# A nanobody against the cyclic AMP receptor protein

The cyclic AMP receptor protein of Gammaproteobacteria is a transcription regulator that responds to cyclic AMP.

Target sequence: MTLPGRIAQTLLNLAKQPDAMTHPDGMQIKITRQEIGQIVGCSRETVGRILKMLEDQNLISAHGKTIVVYGTR

Starting nanobody: EVQLVESGGGLVQAGDSLRLSCTASGRTLSTYDVAWFRQAPGKEREFVSVIIPGIGYTDYADSVRGRFSISADSAKNTVYLQMNSLKPEDTAVYYCAVGRKLPFGARKSPSGYDHWGQGTQVTVSS

Predicted structure:
Amino acid sequence: MTLPGRIAQTLLNLAKQPDAMTHPDGMQIKITRQEIGQIVGCSRETVGRILKMLEDQNLISAHGKTIVVYGTR
Amino acid sequence: EVQLVESGGGLVQAGDSLRLSCTASGRTLSTYDVAWFRQAPGKEREFVSVIIPGIGYTDYADSVRGRFSISADSAKNTVYLQMNSLKPEDTAVYYCAVGRKLPFGARKSPSGYDHWGQGTQVTVSS
């Protein structure tokens, strides 16, 4: 799986955790770009670019450390 | 308008491998979510695998995880399903399908997909 694919899978996994918050469009999680980069093995800047790609694909909404993962509810 | 053609089906024995192809015309597959579904006689279409070629995300039904592999070749506008360690339970017509920008939960349902191939028969004998 590519790096963007691994980040997408990571966010989906976090959205399934018991501490994820419900949201009208899916599940909301709190995680920083730096934390995502530590999980998948890339820079914070690379995570930022990939989060924008995922937003463009209608998979997530990202504002600061707040990420809504669509279609997970 | 996109048109999809599956190929690579056939009759094989349990334990064998097959590679299915789904070739698109009219539009590039990189703009779609591309999935494989299968339908055995008397059953509903069931999700097999999906790829989002634009980001390289892949997923699999639990029944095929570790045995099947989905990939894309953008130069050939083709998505492949490599099927290893085939079992009689894998016998079905395999369909490729495309949808656009589906949320995560919608990718495993046939209703999320607007264009379908004709299907290719895979038969696995014991």
């Amino acid at each position: 799986m590519t790096l963007p694919g691994r980040i997408a899978q990571t966010l989906l996994n976090l959205a399934k955790q018991p501490d994820a918050m419900t949201h009208p469009d899916g599940m909301q999680i709190k995680i920083t770009r730096q934390e995502i980069g530590q999980i998948v093995g890339c820079s914070r800047e690379t995570v930022g670019r990939i989060l924008k790609m995922l937003e463009d694909q209608n998979l997530i909404s990202a504002h600061g450390k707040t990420i809504v993962v669509y279609g997970t509810r | 308008e996109v048109q999809l053609v599956e190929s690579g089906g056939g009759l094989v024995q349990a334990g064998d491998s097959l590679r299915l192809s789904c070739t698109a015309s009219g539009r590039t597959l990189s703009t779609y979510d591309v999935a494989w579904f299968r339908q055995a006689p008397g059953k509903e279409r069931e999700f097999v695998s999906v790829i989002i070629p634009g980001i390289g995300y892949t997923d699999y039904a639990d029944s095929v995880r570790g045995r099947f592999s989905i990939s894309a070749d953008s130069a050939k506008n083709t998505v492949y399903l490599q099927m290893n360690s085939l079992k009689p339970e894998d016998t079905a017509v395999y369909y490729c399908a495309v949808g656009r920008k589906l949320p995560f939960g919608a990718r495993k349902s046939p209703s999320g997909y607007d264009h379908w191939g004709q299907g290719t028969q895979v038969t696995v004998s014991s």

The site on the target combines a helical face (P4, G5, A8, Q9, L12), a helix end and adjoining loop (L54 to L59), and a strand edge (V69, Y70) leading into G71. The nanobody meets it with CDR2 and CDR3. Numbering runs sequentially along each chain rather than by an antibody scheme.

Nothing here is measured: all structures and binding effects are computational predictions. Each mutant is made from, and compared with, the baseline, meaning the best design so far. All edits are in the binder.

## CDR2 and binder position 102

When I55A+T58V is modeled, the complex is destabilized. Binder I55 originally packs against target P4 and L54, its backbone hydrogen-bonding to T2 and G5, while binder T58 only grazes M1 and Q9. The mutant has no reliable pose. Alanine may cover too little surface, but the edits cannot be separated.

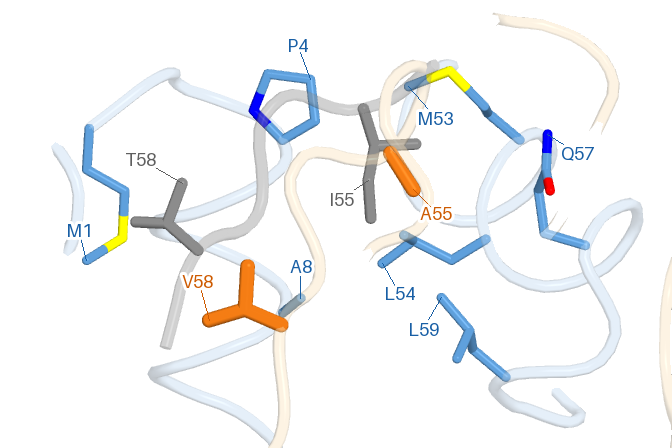
I55A+T58V near target P4, L54 and L59, with old side chains gray, new ones orange and target residues blue. These views use one predicted model apiece and draw its polar contacts as dashes; the description keeps to bonds found in a majority of the models.

The modeled complex suggests that G56Q+L102F loosens binding. In the baseline, G56 of CDR2 brushes target M1, T2 and G5, and L102 of CDR3 brushes L59. Both edits add bulk at marginal contacts, and no dependable placement emerges.

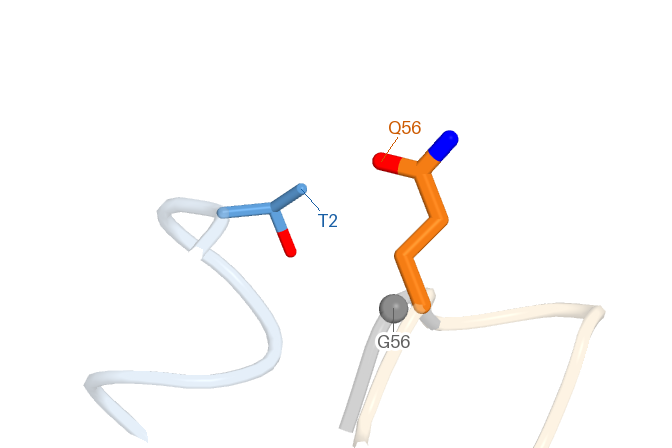
G56Q beside target T2.

The binder bearing L102F alone is predicted to underperform the baseline. The pose is again uncertain, so this edit suffices for a loss without G56Q. Leucine's faint contact with target L59 does not explain why.

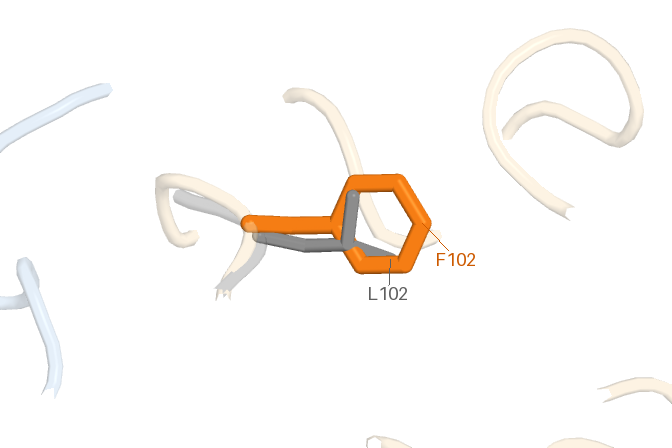
L102F, with no target residue close enough to be drawn.

## The helical face and the strand edge

Computed for Y57F+K108Y: much tighter binding, and the mutant becomes the baseline. Binder Y57 packs only on target Q9, whereas F57 also reaches M1, G5 and A8. Position 108 in CDR3, previously without a steady contact, now lays tyrosine against L12. Shedding a hydroxyl and a charge plausibly suits this largely nonpolar face, though neither edit is tested alone.

Elsewhere, binder G105 gains a backbone hydrogen bond with target Y70, and R107 engages the Q57 backbone and L59. Binder I52 loses L59, and K101 loses its bond to D56 and its packing on Q57.

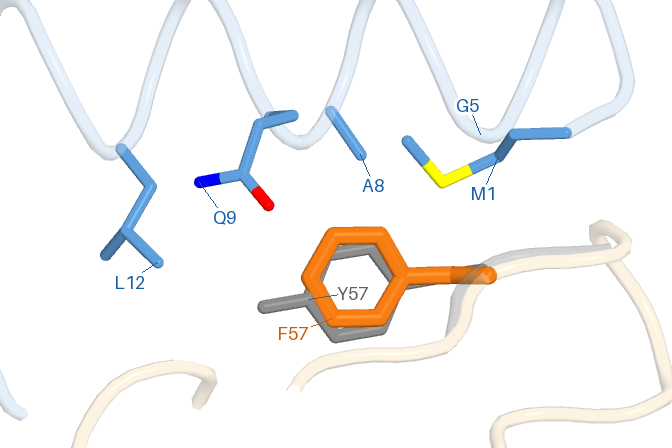
Y57F among target M1, G5, A8, Q9 and L12.

With F104W+R107G in place, predicted binding falls sharply. In the baseline, F104 of CDR3 nestles among target A8, L12, L59 and V69 and pairs its backbone with Y70. The mutant cannot be placed reliably. Tryptophan may overfill that hollow, while glycine gives up arginine's contacts with Q57 and L59; either could be responsible.

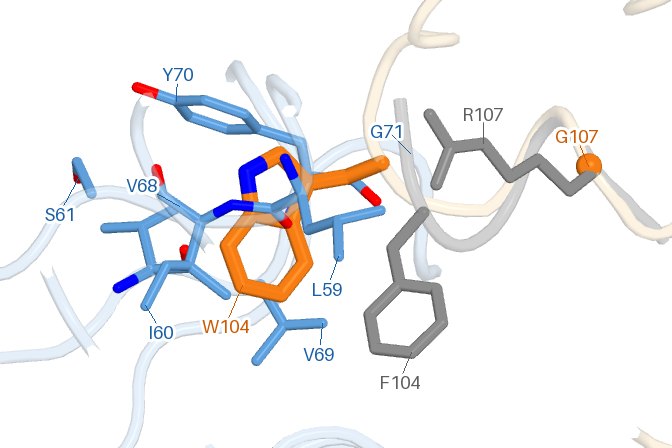
F104W+R107G laid onto the baseline pose, near target L59, V69 and Y70.

Against the baseline, the K101Y mutant loses heavily on predicted affinity. Binder K101 in CDR3 hydrogen-bonds through its backbone to target N58. Tyrosine could in principle keep that bond, yet no clear pose results, suggesting that a slender, flexible side chain fits better here.

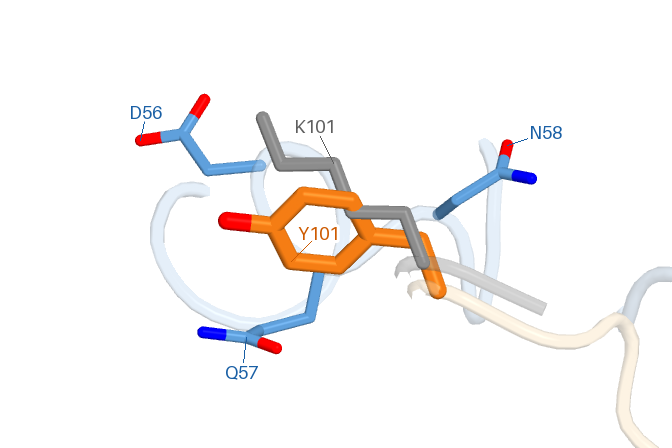
K101Y laid onto the baseline pose, beside target D56, Q57 and N58.

When G56I+P103Q is modeled, the complex is strongly destabilized. Binder G56 skims target M1, T2 and G5, and P103 of CDR3 rests on Y70. The mutant's placement is unresolved. Proline both stiffens a loop and packs well on aromatic rings, so its loss may matter, but so may the bulk added at 56.

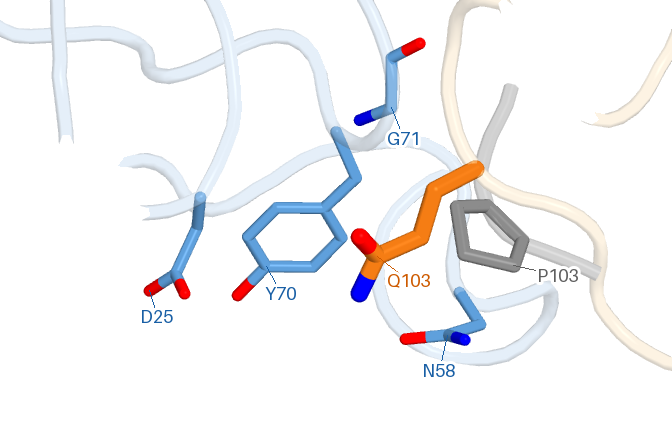
P103Q laid onto the baseline pose, near target N58, Y70 and G71.

The modeled complex suggests that L102I+P103E greatly loosens binding. Binder L102 lightly touches target Q57, N58 and L59, next to the proline on Y70. Branching close to the backbone and a new charge arrive together, and no trustworthy pose remains to tell their effects apart.

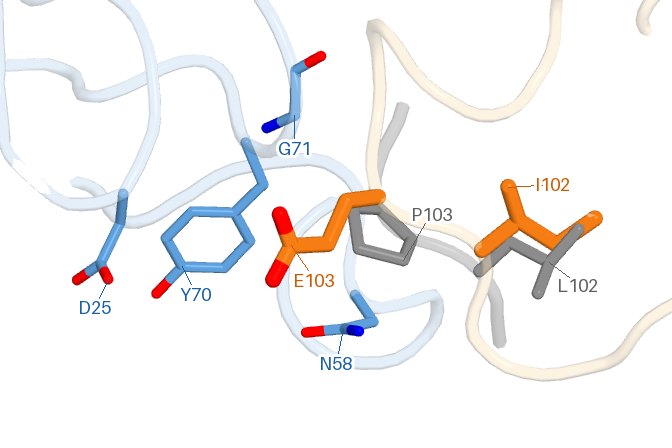
L102I+P103E laid onto the baseline pose, near target D25, N58 and Y70.

## The rim of the interface

The binder bearing D59S is predicted to underperform the baseline by a wide margin. D59 of CDR2 makes only glancing contact with target Q9 and L12, yet the serine mutant has no settled pose. The contacts do not account for so large an effect.

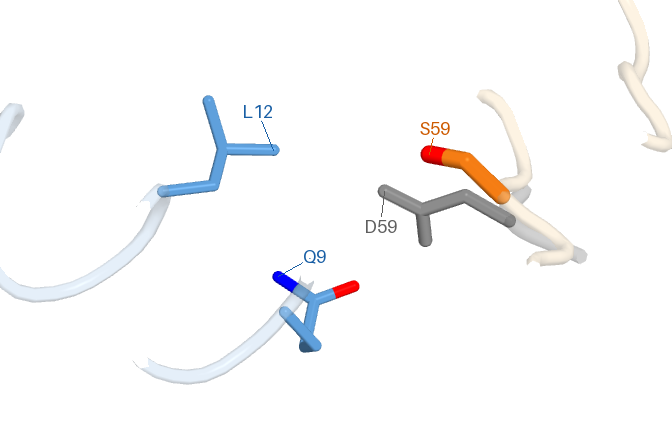
D59S near target Q9 and L12.

Computed for R107L: tighter binding, and the edit is carried forward. Arginine hydrogen-bonds to the target Q57 backbone and packs on L59, whereas leucine merely grazes L59. Meanwhile, binder I52 regains L59 and K101 regains Q57, although I55 loses P4 and F57 loses M1. A shorter, uncharged side chain may let neighbors settle in, outweighing the lost hydrogen bond.

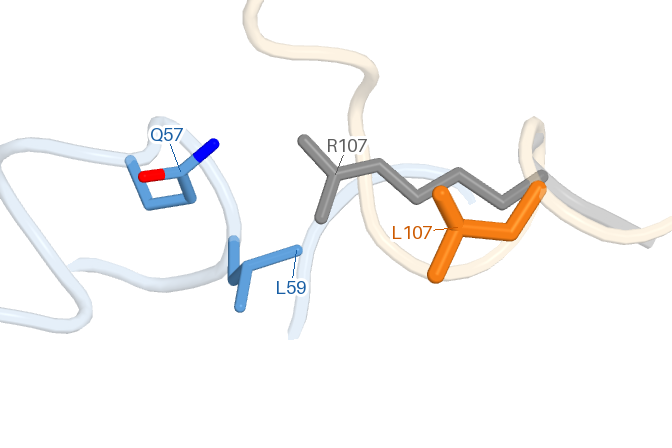
R107L beside target Q57 and L59.

## The center of CDR3

With G105I in place, predicted binding drops steeply. Binder G105 forms a backbone-to-backbone hydrogen bond with target Y70, and the mutant yields no convincing pose. Glycine probably permits a close approach, or a backbone turn, that branched isoleucine cannot.

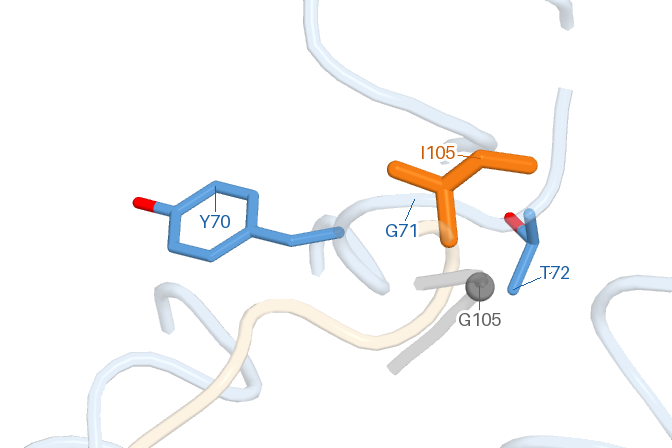
G105I beside target Y70, G71 and T72.

Against the baseline, K101T+F104I loses by a large margin on predicted affinity. Binder K101 lies along target Q57 and bonds to N58, while F104 fills the hollow between A8, L12, L59 and V69. No reliable pose survives. Both replacements are smaller and may leave gaps, but their shares of the loss are unknown.

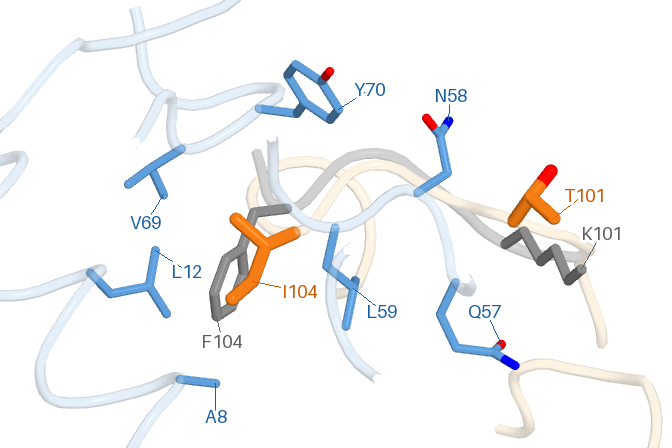
K101T+F104I near target A8, L12, Q57, L59 and V69.

## CDR2 against the first helix

When F57D is modeled, the complex is greatly destabilized. Binder F57 covers target G5, A8 and Q9. The aspartate mutant docks differently, with D57 packing on C42 and S43 and hydrogen-bonding to S43 and T46. A carboxylate is presumably ill suited to the original patch, and the new bonds do not compensate.

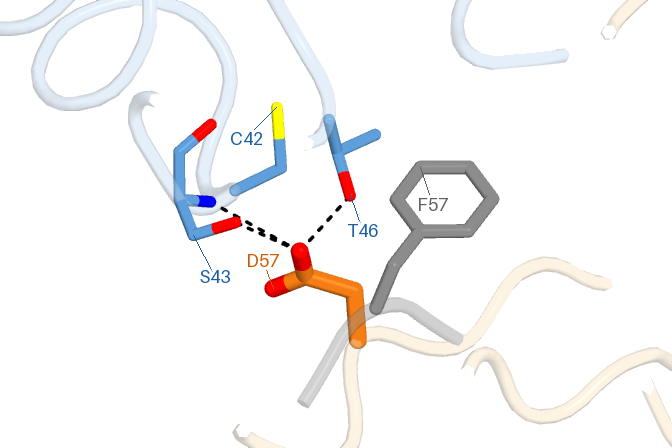
F57D near target C42, S43 and T46, with the old binder laid onto the new pose.

The modeled complex suggests that F57P loosens binding markedly. No definite pose is found. Proline likely cannot span target G5, A8 and Q9 as the phenyl ring does, and it may also distort CDR2.

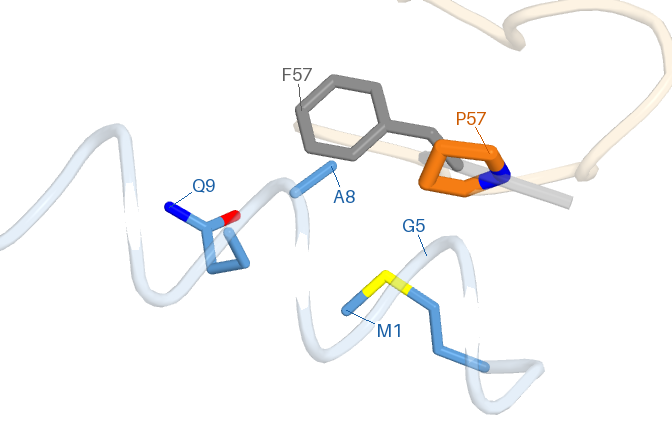
F57P laid onto the baseline pose, near target G5, A8 and Q9.

The binder bearing G56N is predicted to fall far short of the baseline. Asparagine packs on target T2, which glycine only brushes, but neighboring binder I55 loses its backbone bond with G5 and its packing on L54. A side chain here seems to dislodge the loop, which would also fit the glutamine and isoleucine mutants.

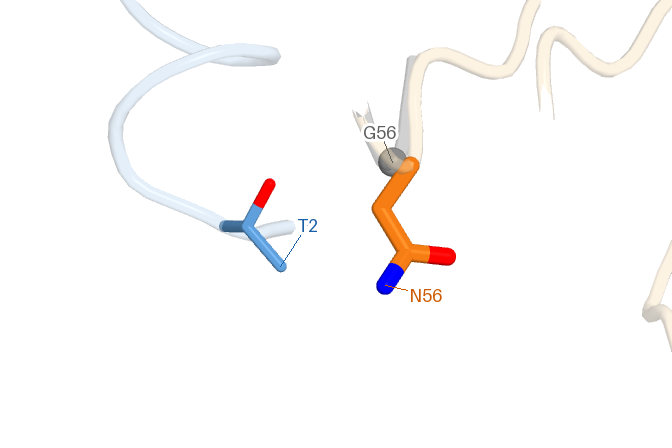
G56N against target T2.

Computed for F57L+L102P: weaker binding. Binder L57 keeps target G5 but not A8 or Q9, while P102 brushes Q57 to L59 much as leucine does. Binder I55 loses both backbone bonds and I52 loses L59, despite new contacts from I55 to Q57, G56 to T2 and L107 to L59. Reduced helix coverage is a plausible cause, though proline may contribute.

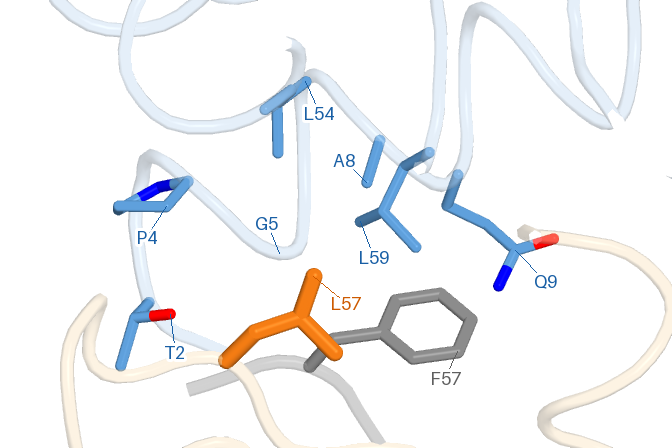
F57L near target G5, A8 and Q9.

## CDR3 beside target G71

With S109R in place, predicted binding rises, and the mutant becomes the baseline. Binder S109 has no steady target contact, whereas arginine hydrogen-bonds to the G71 backbone. Its reach probably adds an anchor at the edge of the site, although binder I55 no longer packs on L54.

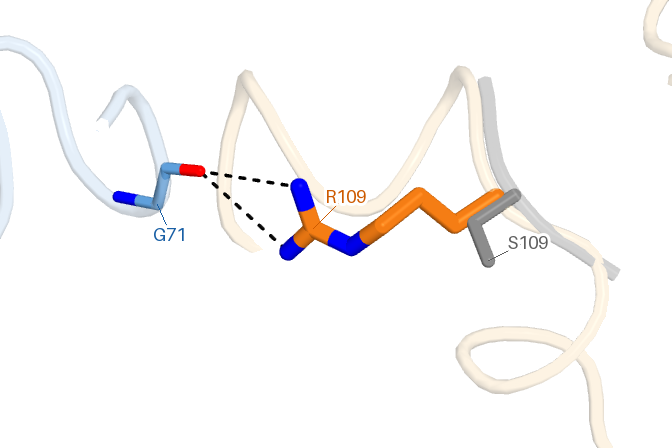
S109R beside target G71.

## What the target wants

The best design carries Y57F+R107L+K108Y+S109R. It is predicted to bind far better than the starting nanobody, with a confidently modeled interface.

Final nanobody: EVQLVESGGGLVQAGDSLRLSCTASGRTLSTYDVAWFRQAPGKEREFVSVIIPGIGFTDYADSVRGRFSISADSAKNTVYLQMNSLKPEDTAVYYCAVGRKLPFGALYRPSGYDHWGQGTQVTVSS

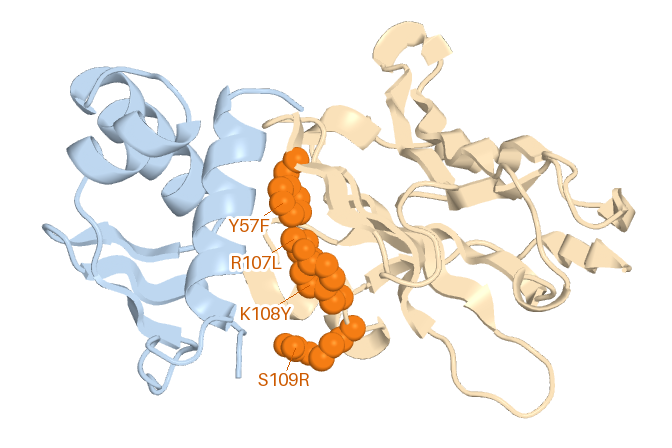
The final complex, with the target pale blue, the binder pale orange and side chains that differ from the start as orange spheres.

The predictions favor aromatic cover for the target's nonpolar surface: binder F57 over G5, A8 and Q9, F104 among A8, L12, L59 and V69, and Y108 on L12. Binder I52 and the long K101 side chain pack on target Q57, with I52 also on L59, while P103 rests on Y70.

Backbone hydrogen bonds hold the loops in register: binder I55 to target T2 and G5, K101 to N58, and F104 and G105 to Y70. At the rim, the models prefer leucine to arginine at binder position 107, and a long hydrogen-bond donor at 109 to reach target G71.

The predictions argue for keeping binder G56, G105 and D59, and against aspartate or proline at 57, tyrosine at 101 and phenylalanine at 102. Replacing I55, P103 or F104 is also disfavored, though only on the evidence of paired edits.